Side-chain edits in a nanobody against a BolA family transcriptional regulator

The target is a BolA family transcriptional regulator from a Marinimicrobia bacterium.

Target sequence: MLDQIEKQIRANLDVSHFEIRDDSEMHSGHSGNSSGGGHFTALIVSADFHGLPLLKRHRLVYHALGDLMGGSIHAFSMKTLTPDEIDSD

Starting nanobody, numbered sequentially along the chain: QVQLVETGGGLVQPGGSLRLSCTASGFDIKDYDLRWVRQAPGKGLEWLSGIDVFSVVITYADSVKGRFTISRDNAKNTLYLQMNSLQPDDTAVYFCAAEGIMIYTPDGIYYGPNYWGQGTQVTVSS

This is the structural model for those sequences.
């Protein structure tokens, strides 16, 4: 699943650095989650975010995830940065 | 019960070192950006350092760059601040903070909560 998310994002964005983690909890007893979707947390560095406010950056990622949202992905937490923002104070 | 607790403050001589710890309970720090902030006597809050959820983006205020080092240990649920070359103007109450990141779901956009510690006193004097 993690590889599929990365491939989908890289197919739609020029990604210079990518981190992702599966934060899903697979316990059935306390989950109302019957869909089997997971929770993922990612850090995405892309020159495509340049000049965009945070909300627009996140919309690009959400669009890139496509049908994965609501299927395999129940929740997606993200940090979206330009390459310049990695090296800033 | 959710809380952040700072420890490791105290009295130290100029040029000395201290290591502050900030331990979370009731939540996992792995899902948060983490920060150190201080408040000197009679002054406002001064942001010092931040470390992102993946420890990829690590930032420092100019006033502490090169002397302070932030780190996180998600397995111990603890944030650290190593403070070297301390001077009297580093005297302050030091706070840790956890900042929730945005969570995207098909139902909408949600926001993790922000948490603050109660602070630990650091005093640098002869």
């Amino acid at each position: 699943m993690l590889d599929q998310i990365e491939k989908q994002i890289r197919a739609n964005l020029d990604v210079s650095h990518f981190e992702i983690r599966d934060d899903s909890e697979m316990h059935s007893g306390h989950s109302g989650n019957s869909s089997g979707g997971g929770h993922f947390t990612a850090l995405i560095v892309s020159a495509d975010f340049h000049g965009l406010p945070l909300l627009k950056r996140h919309r690009l990622v959400y669009h890139a995830l496509g049908d994965l949202m609501g299927g395999s992905i129940h929740a997606f937490s993200m940090k979206t940065l330009t390459p310049d923002e990695i090296d800033s104070d | 019960q959710v809380q952040l607790v700072e420890t490791g403050g105290g009295l130290v001589q100029p040029g000395g070192s201290l290591r502050l710890s900030c331990t979370a309970s009731g939540f996992d720090i792995k899902d948060y950006d983490l920060r150190w902030v201080r408040q000197a006597p009679g002054k406002g809050l001064e942001w010092l350092s931040g470390i992102d959820v993946f420890s990829v983006v690590i930032t420092y205020a100019d006033s502490v760059k090169g002397r302070f080092t932030i780190s996180r240990d998600n397995a111990k649920n603890t944030l650290y601040l190593q403070m070297n070359s301390l001077q009297p103007d580093d005297t302050a109450v030091y706070f840790c903070a956890a900042e929730g990141i945005m969570i995207y779901t098909p139902d909408g956009i949600y926001y993790g909560p922000n948490y603050w510690g109660q602070g630990t006193q650091v005093t640098v004097s002869s």

All structures and binding outcomes here are computed predictions, not measurements.

The first design changes I to L at position 101, in the binder's CDR3, where isoleucine rests against target S77 and K79. This variant is predicted to bind more tightly than the start and becomes the running best. Leucine keeps the S77 contact and leaves K79, while binder M102 trades its backbone hydrogen bond with target M78 for one to S77. Both side chains are hydrophobic and equal in size, so the different branching may let the loop settle better.

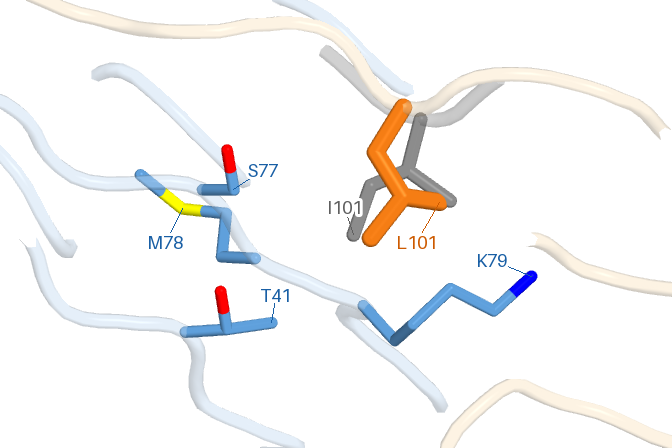
I to L at position 101, with the old side chain gray, the new one orange, and target T41, S77, M78 and K79 blue. Each close-up shows one of several predicted models, with close polar atoms joined by dashes; the text follows the consensus of the predictions, so the two can differ.

Further along CDR3 is T to I at position 105, where threonine lies against target A75. In the predictions this edit worsens binding, so threonine stays. Isoleucine still meets A75, and some packing appears elsewhere, but binder M102 loses its hydrogen bond to target S77. The extra bulk may shift the loop.

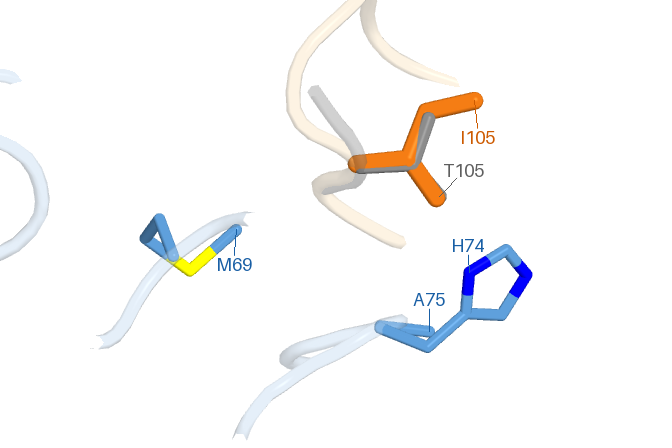
T to I at position 105, with target M69, H74 and A75.

In CDR1, K to N at position 30 replaces a lysine that forms a salt bridge with target D23, touches M26 and makes a backbone hydrogen bond to the similarly charged R21. Predicted binding shows no real change, and the edit is set aside. Asparagine keeps the backbone bond and the M26 contact, and binder D31 gains a hydrogen bond to target H27. Losing an attraction and a repulsion together may roughly cancel.

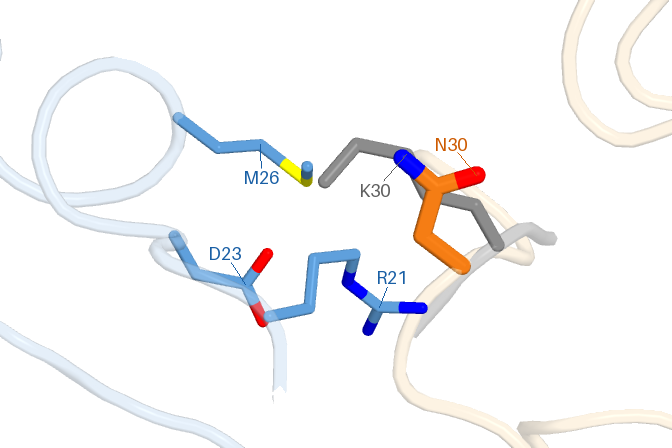
K to N at position 30, with target R21, D23 and M26.

The edit I to V at position 103 shortens a CDR3 side chain that only grazes target A75, F76 and S77. With this edit, binding would be expected to stay about the same, so isoleucine remains. Valine grazes the same residues, which suggests the missing carbon does little at the interface.

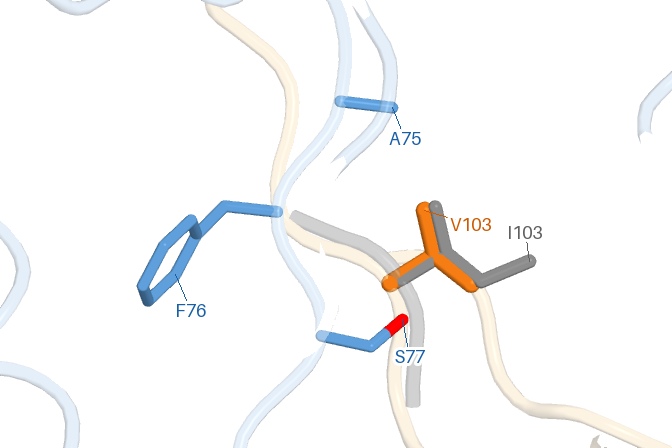
I to V at position 103, near target A75, F76 and S77.

Back in CDR1, K to S at position 30 removes the lysine that sits among target R21, D23 and M26. This variant is predicted to bind about as tightly as the running best and is not kept. Serine retains only the backbone hydrogen bond to R21, an interaction that does not need a long side chain.

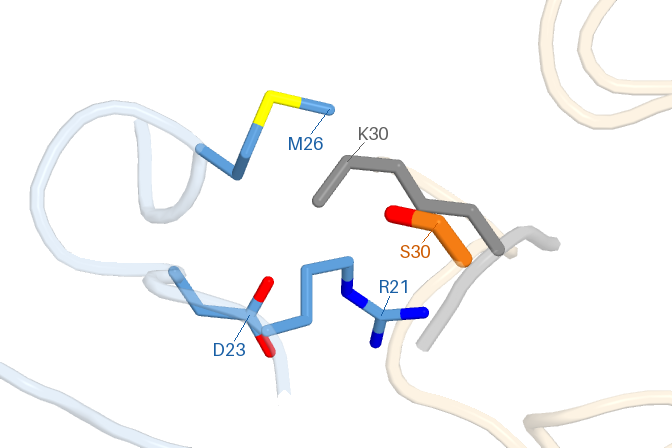
K to S at position 30, with target R21, D23 and M26.

Consider D to R at position 33, which reverses the charge of a CDR1 aspartate that lies against target K79 in a salt bridge. Modelled binding becomes far worse, and aspartate stays. The variant cannot be placed reliably on the target, so its contacts are unknown. A bulky positive side chain facing a lysine is the likely problem.

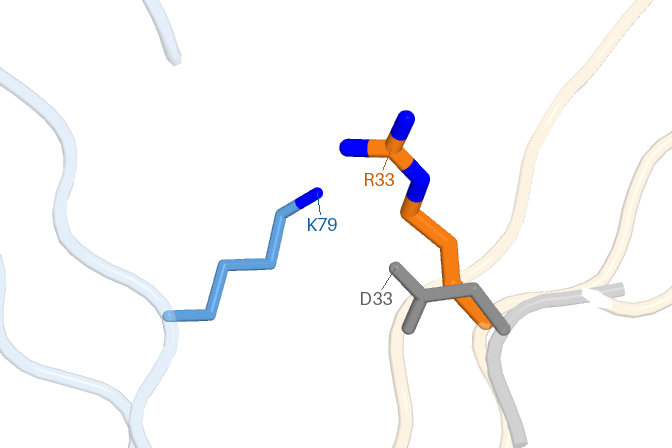
D to R at position 33, with target K79.

In CDR2, V to I at position 56 enlarges a valine that touches target E19, L43 and I86. The predicted change in binding is negligible, so valine is retained. Isoleucine keeps only the E19 contact, and binder K30 comes away from target M26. The contacts do not explain why these losses cost so little.

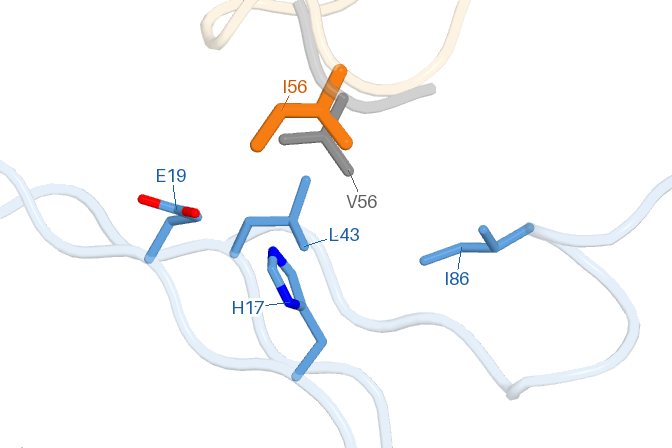
V to I at position 56, with target H17, E19, L43 and I86.

The edit D to S at position 33 puts a small neutral residue in place of the CDR1 aspartate paired with target K79. Binding would be expected to suffer, and the running best stands. No trustworthy pose emerges for this variant. Since serine adds neither bulk nor positive charge, the salt bridge itself probably matters, and repulsion could account for arginine's larger penalty.

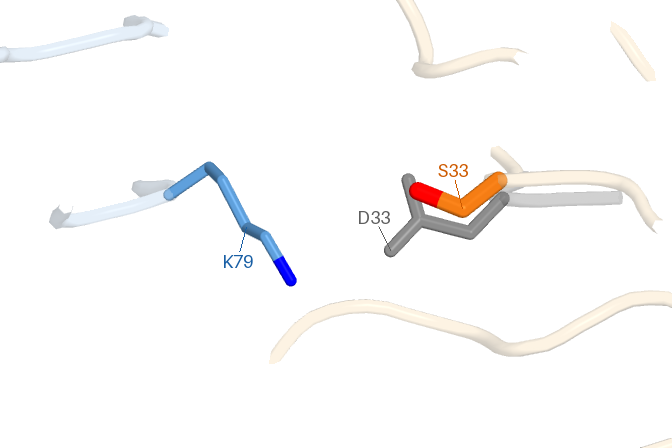
D to S at position 33, with target K79.

Next is T to N at position 59, where a CDR2 threonine leans on target D89 at the end of the chain. The variant's predicted affinity is about that of the running best, which stays. Asparagine only brushes target S88, and binder D28 and P106 lose contact with target M26 and G70, respectively. These contacts seem to contribute little.

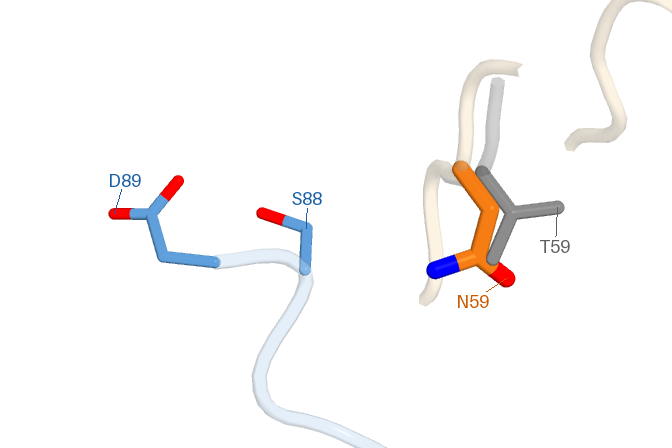
T to N at position 59, near target S88 and D89.

Take Y to Q at position 104, in CDR3. The tyrosine sits against target H58 and Y62 on a helix and M78 on a strand, hydrogen bonds to H58, and pairs its backbone with that of F76. The edit leaves predicted binding about where it is, so tyrosine is kept. Glutamine preserves the backbone pairing and touches target Y62 and M69. Binder M102 now meets target H58 and switches its backbone bond from S77 back to M78, a rearrangement that may make up for the lost ring.

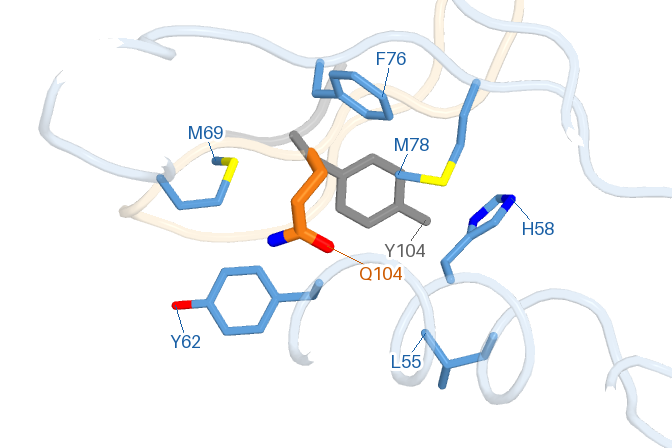
Y to Q at position 104, with target L55, H58, Y62, M69, F76 and M78.

In CDR2, F to L at position 54 replaces a ring that lies across the target's strands at E19, I20, R21, T41, A42 and L43. Predicted binding increases, making this the running best. Leucine covers the same patch except for I20, and neighbouring binder V53 gains a backbone hydrogen bond to target R21 and contact with T41. A smaller hydrophobic side chain plausibly lets the loop draw closer to the sheet.

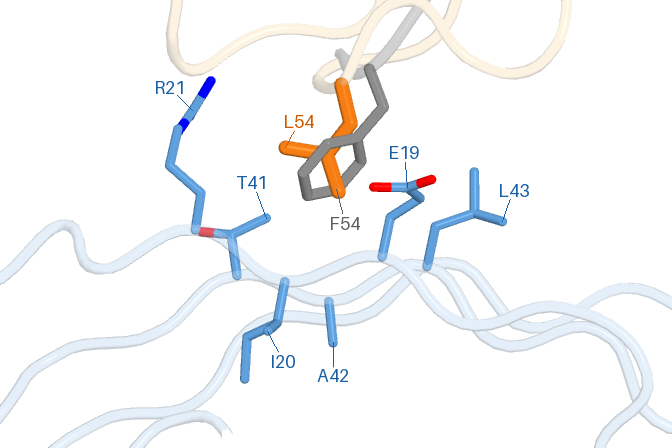
F to L at position 54, with target E19, I20, R21, T41, A42 and L43.

The edit I to L at position 58 alters a CDR2 residue that hardly reaches target D89. Binding is expected to be essentially unaffected, and the edit is dropped. Leucine makes no lasting contact with the target, so its branching probably has little to act on.

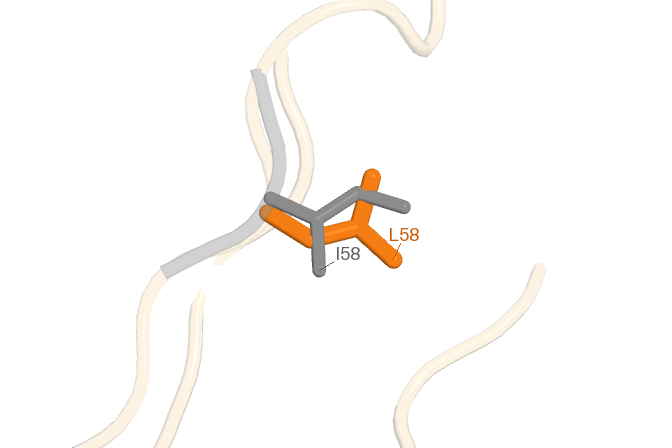
I to L at position 58, with no target residue close enough to draw.

In CDR1, D to G at position 31 removes an aspartate that forms a salt bridge with target R21 but also sits near the negative D23. This variant is predicted to bind more tightly and becomes the running best. Glycine only skims target R21 and M26. Relief of the repulsion, or added backbone freedom, may outweigh the lost salt bridge, so a charge pair is best judged together with its neighbours.

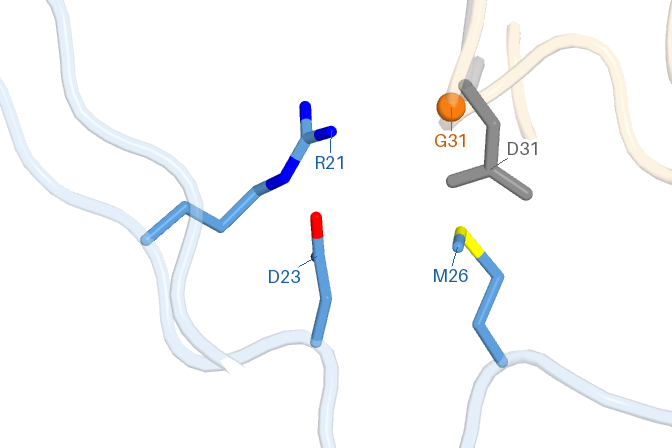
D to G at position 31, with target R21, D23 and M26.

Now consider K to A at position 30, where the CDR1 lysine lies against target R21 and still pairs with D23. Computed binding hardly moves, and lysine stays. Alanine keeps the backbone hydrogen bond to R21 and touches target M26. As with asparagine and serine, the backbone bond survives and the side chain appears dispensable.

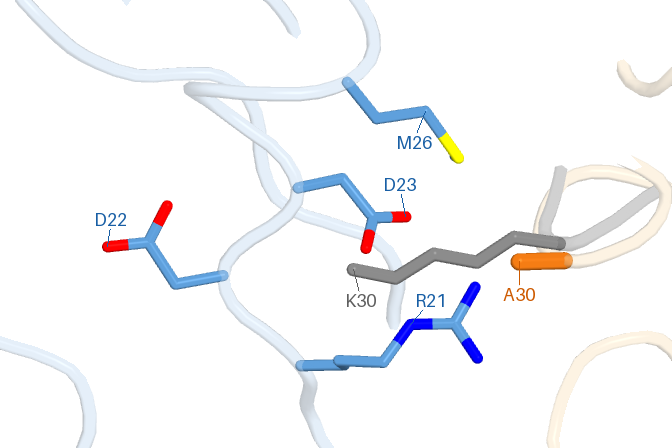
K to A at position 30, with target R21, D22, D23 and M26.

The next design combines V to W at position 57 in CDR2 with G to R at position 112 in CDR3. The valine makes only glancing contact with target L43, L81 and I86, and the glycine has no persistent target contact. Predicted binding rises, and both edits enter the running best. Tryptophan spreads over target K79, L81 and I86 and hydrogen bonds to the backbone of E85. Arginine hydrogen bonds to target S77, and binder L101 gains contact with target M78. Both larger residues reach surface their predecessors leave mostly unused, but the gain cannot be assigned to either alone.

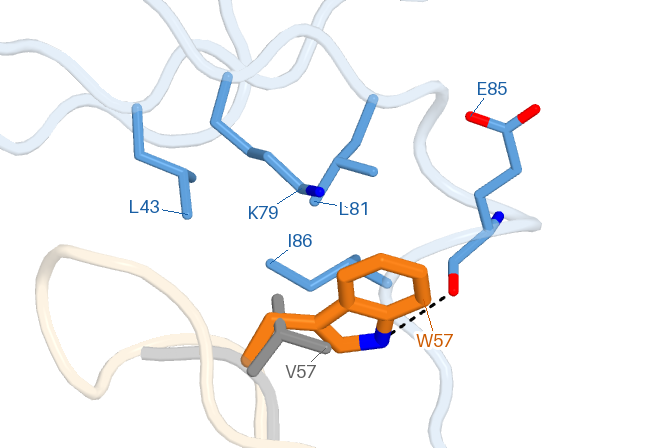
V to W at position 57, with target L43, K79, L81, E85 and I86.

The edit Y to F at position 104 removes the hydroxyl from the CDR3 tyrosine, which hydrogen bonds to target H58 and nestles against H58, Y62 and M78. Binding would be expected to fall sharply, so tyrosine stays. Phenylalanine keeps that packing and the backbone bond to target F76, and even adds packing on F76, but loses the H58 hydrogen bond. That loss is not a full explanation, because glutamine also lacks the bond and is tolerated, albeit in an earlier running best. The site may prefer a side chain with a polar group.

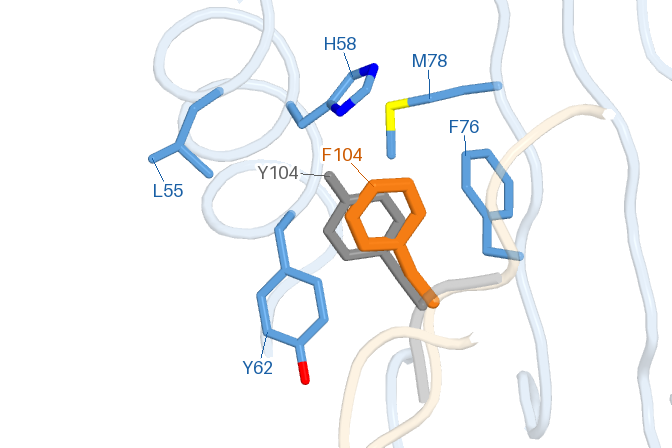
Y to F at position 104, with target L55, H58, Y62, F76 and M78.

In CDR2, V to I at position 53 extends a valine that touches target T41 and makes a backbone hydrogen bond to R21. This variant is predicted to bind less tightly than the running best and is not kept. Isoleucine preserves both interactions, but binder R112 loses its hydrogen bond to target S77. The added bulk may disturb how CDR3 sits.

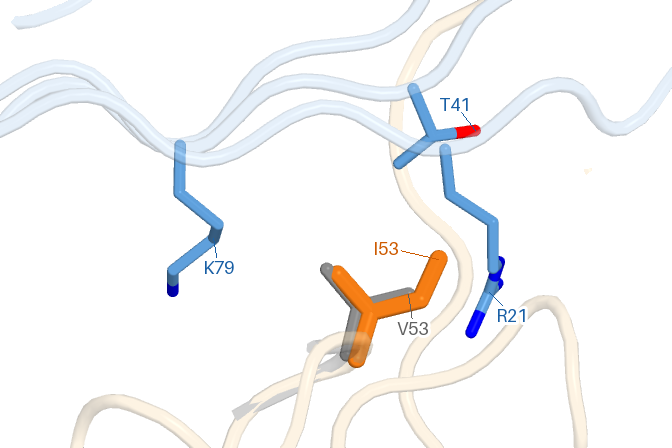
V to I at position 53, with target R21, T41 and K79.

The best design overall carries D to G at position 31, F to L at position 54, V to W at position 57, I to L at position 101 and G to R at position 112. It is predicted to bind far better than the start, and its interface is modelled with confidence.

Final sequence: QVQLVETGGGLVQPGGSLRLSCTASGFDIKGYDLRWVRQAPGKGLEWLSGIDVLSVWITYADSVKGRFTISRDNAKNTLYLQMNSLQPDDTAVYFCAAEGLMIYTPDGIYYRPNYWGQGTQVTVSS

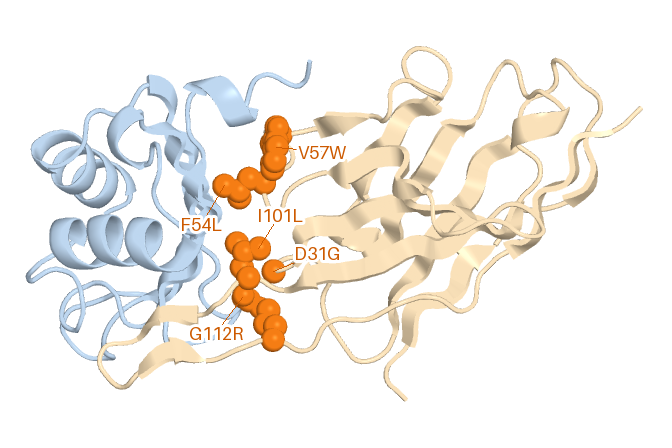
The whole final complex, with the target pale blue, the binder pale orange and the side chains that differ from the start as orange spheres.

Against this target, the predictions favor hydrophobic side chains of the right shape along the strands: leucine at binder positions 54 and 101, and valine at 53. They also favor tryptophan at 57 together with arginine at 112, reaching toward target I86 and S77, respectively. Binder position 33 does best with a negative charge facing target K79. Position 104, whose backbone pairs with target F76, accepts tyrosine or glutamine, both of which have polar tips. Beside the mixed charges of target R21 and D23, glycine is preferred to aspartate at binder position 31.

Binder positions 30, 56, 58, 59 and 103 tolerate the substitutions tried, with no predicted gain. The predictions disfavor arginine at 33 and phenylalanine at 104 most strongly, followed by serine at 33 and isoleucine at 53 or 105. In those last two positions, the larger side chain keeps its own contacts while a hydrogen bond to target S77 disappears elsewhere, so check the whole interface after each edit.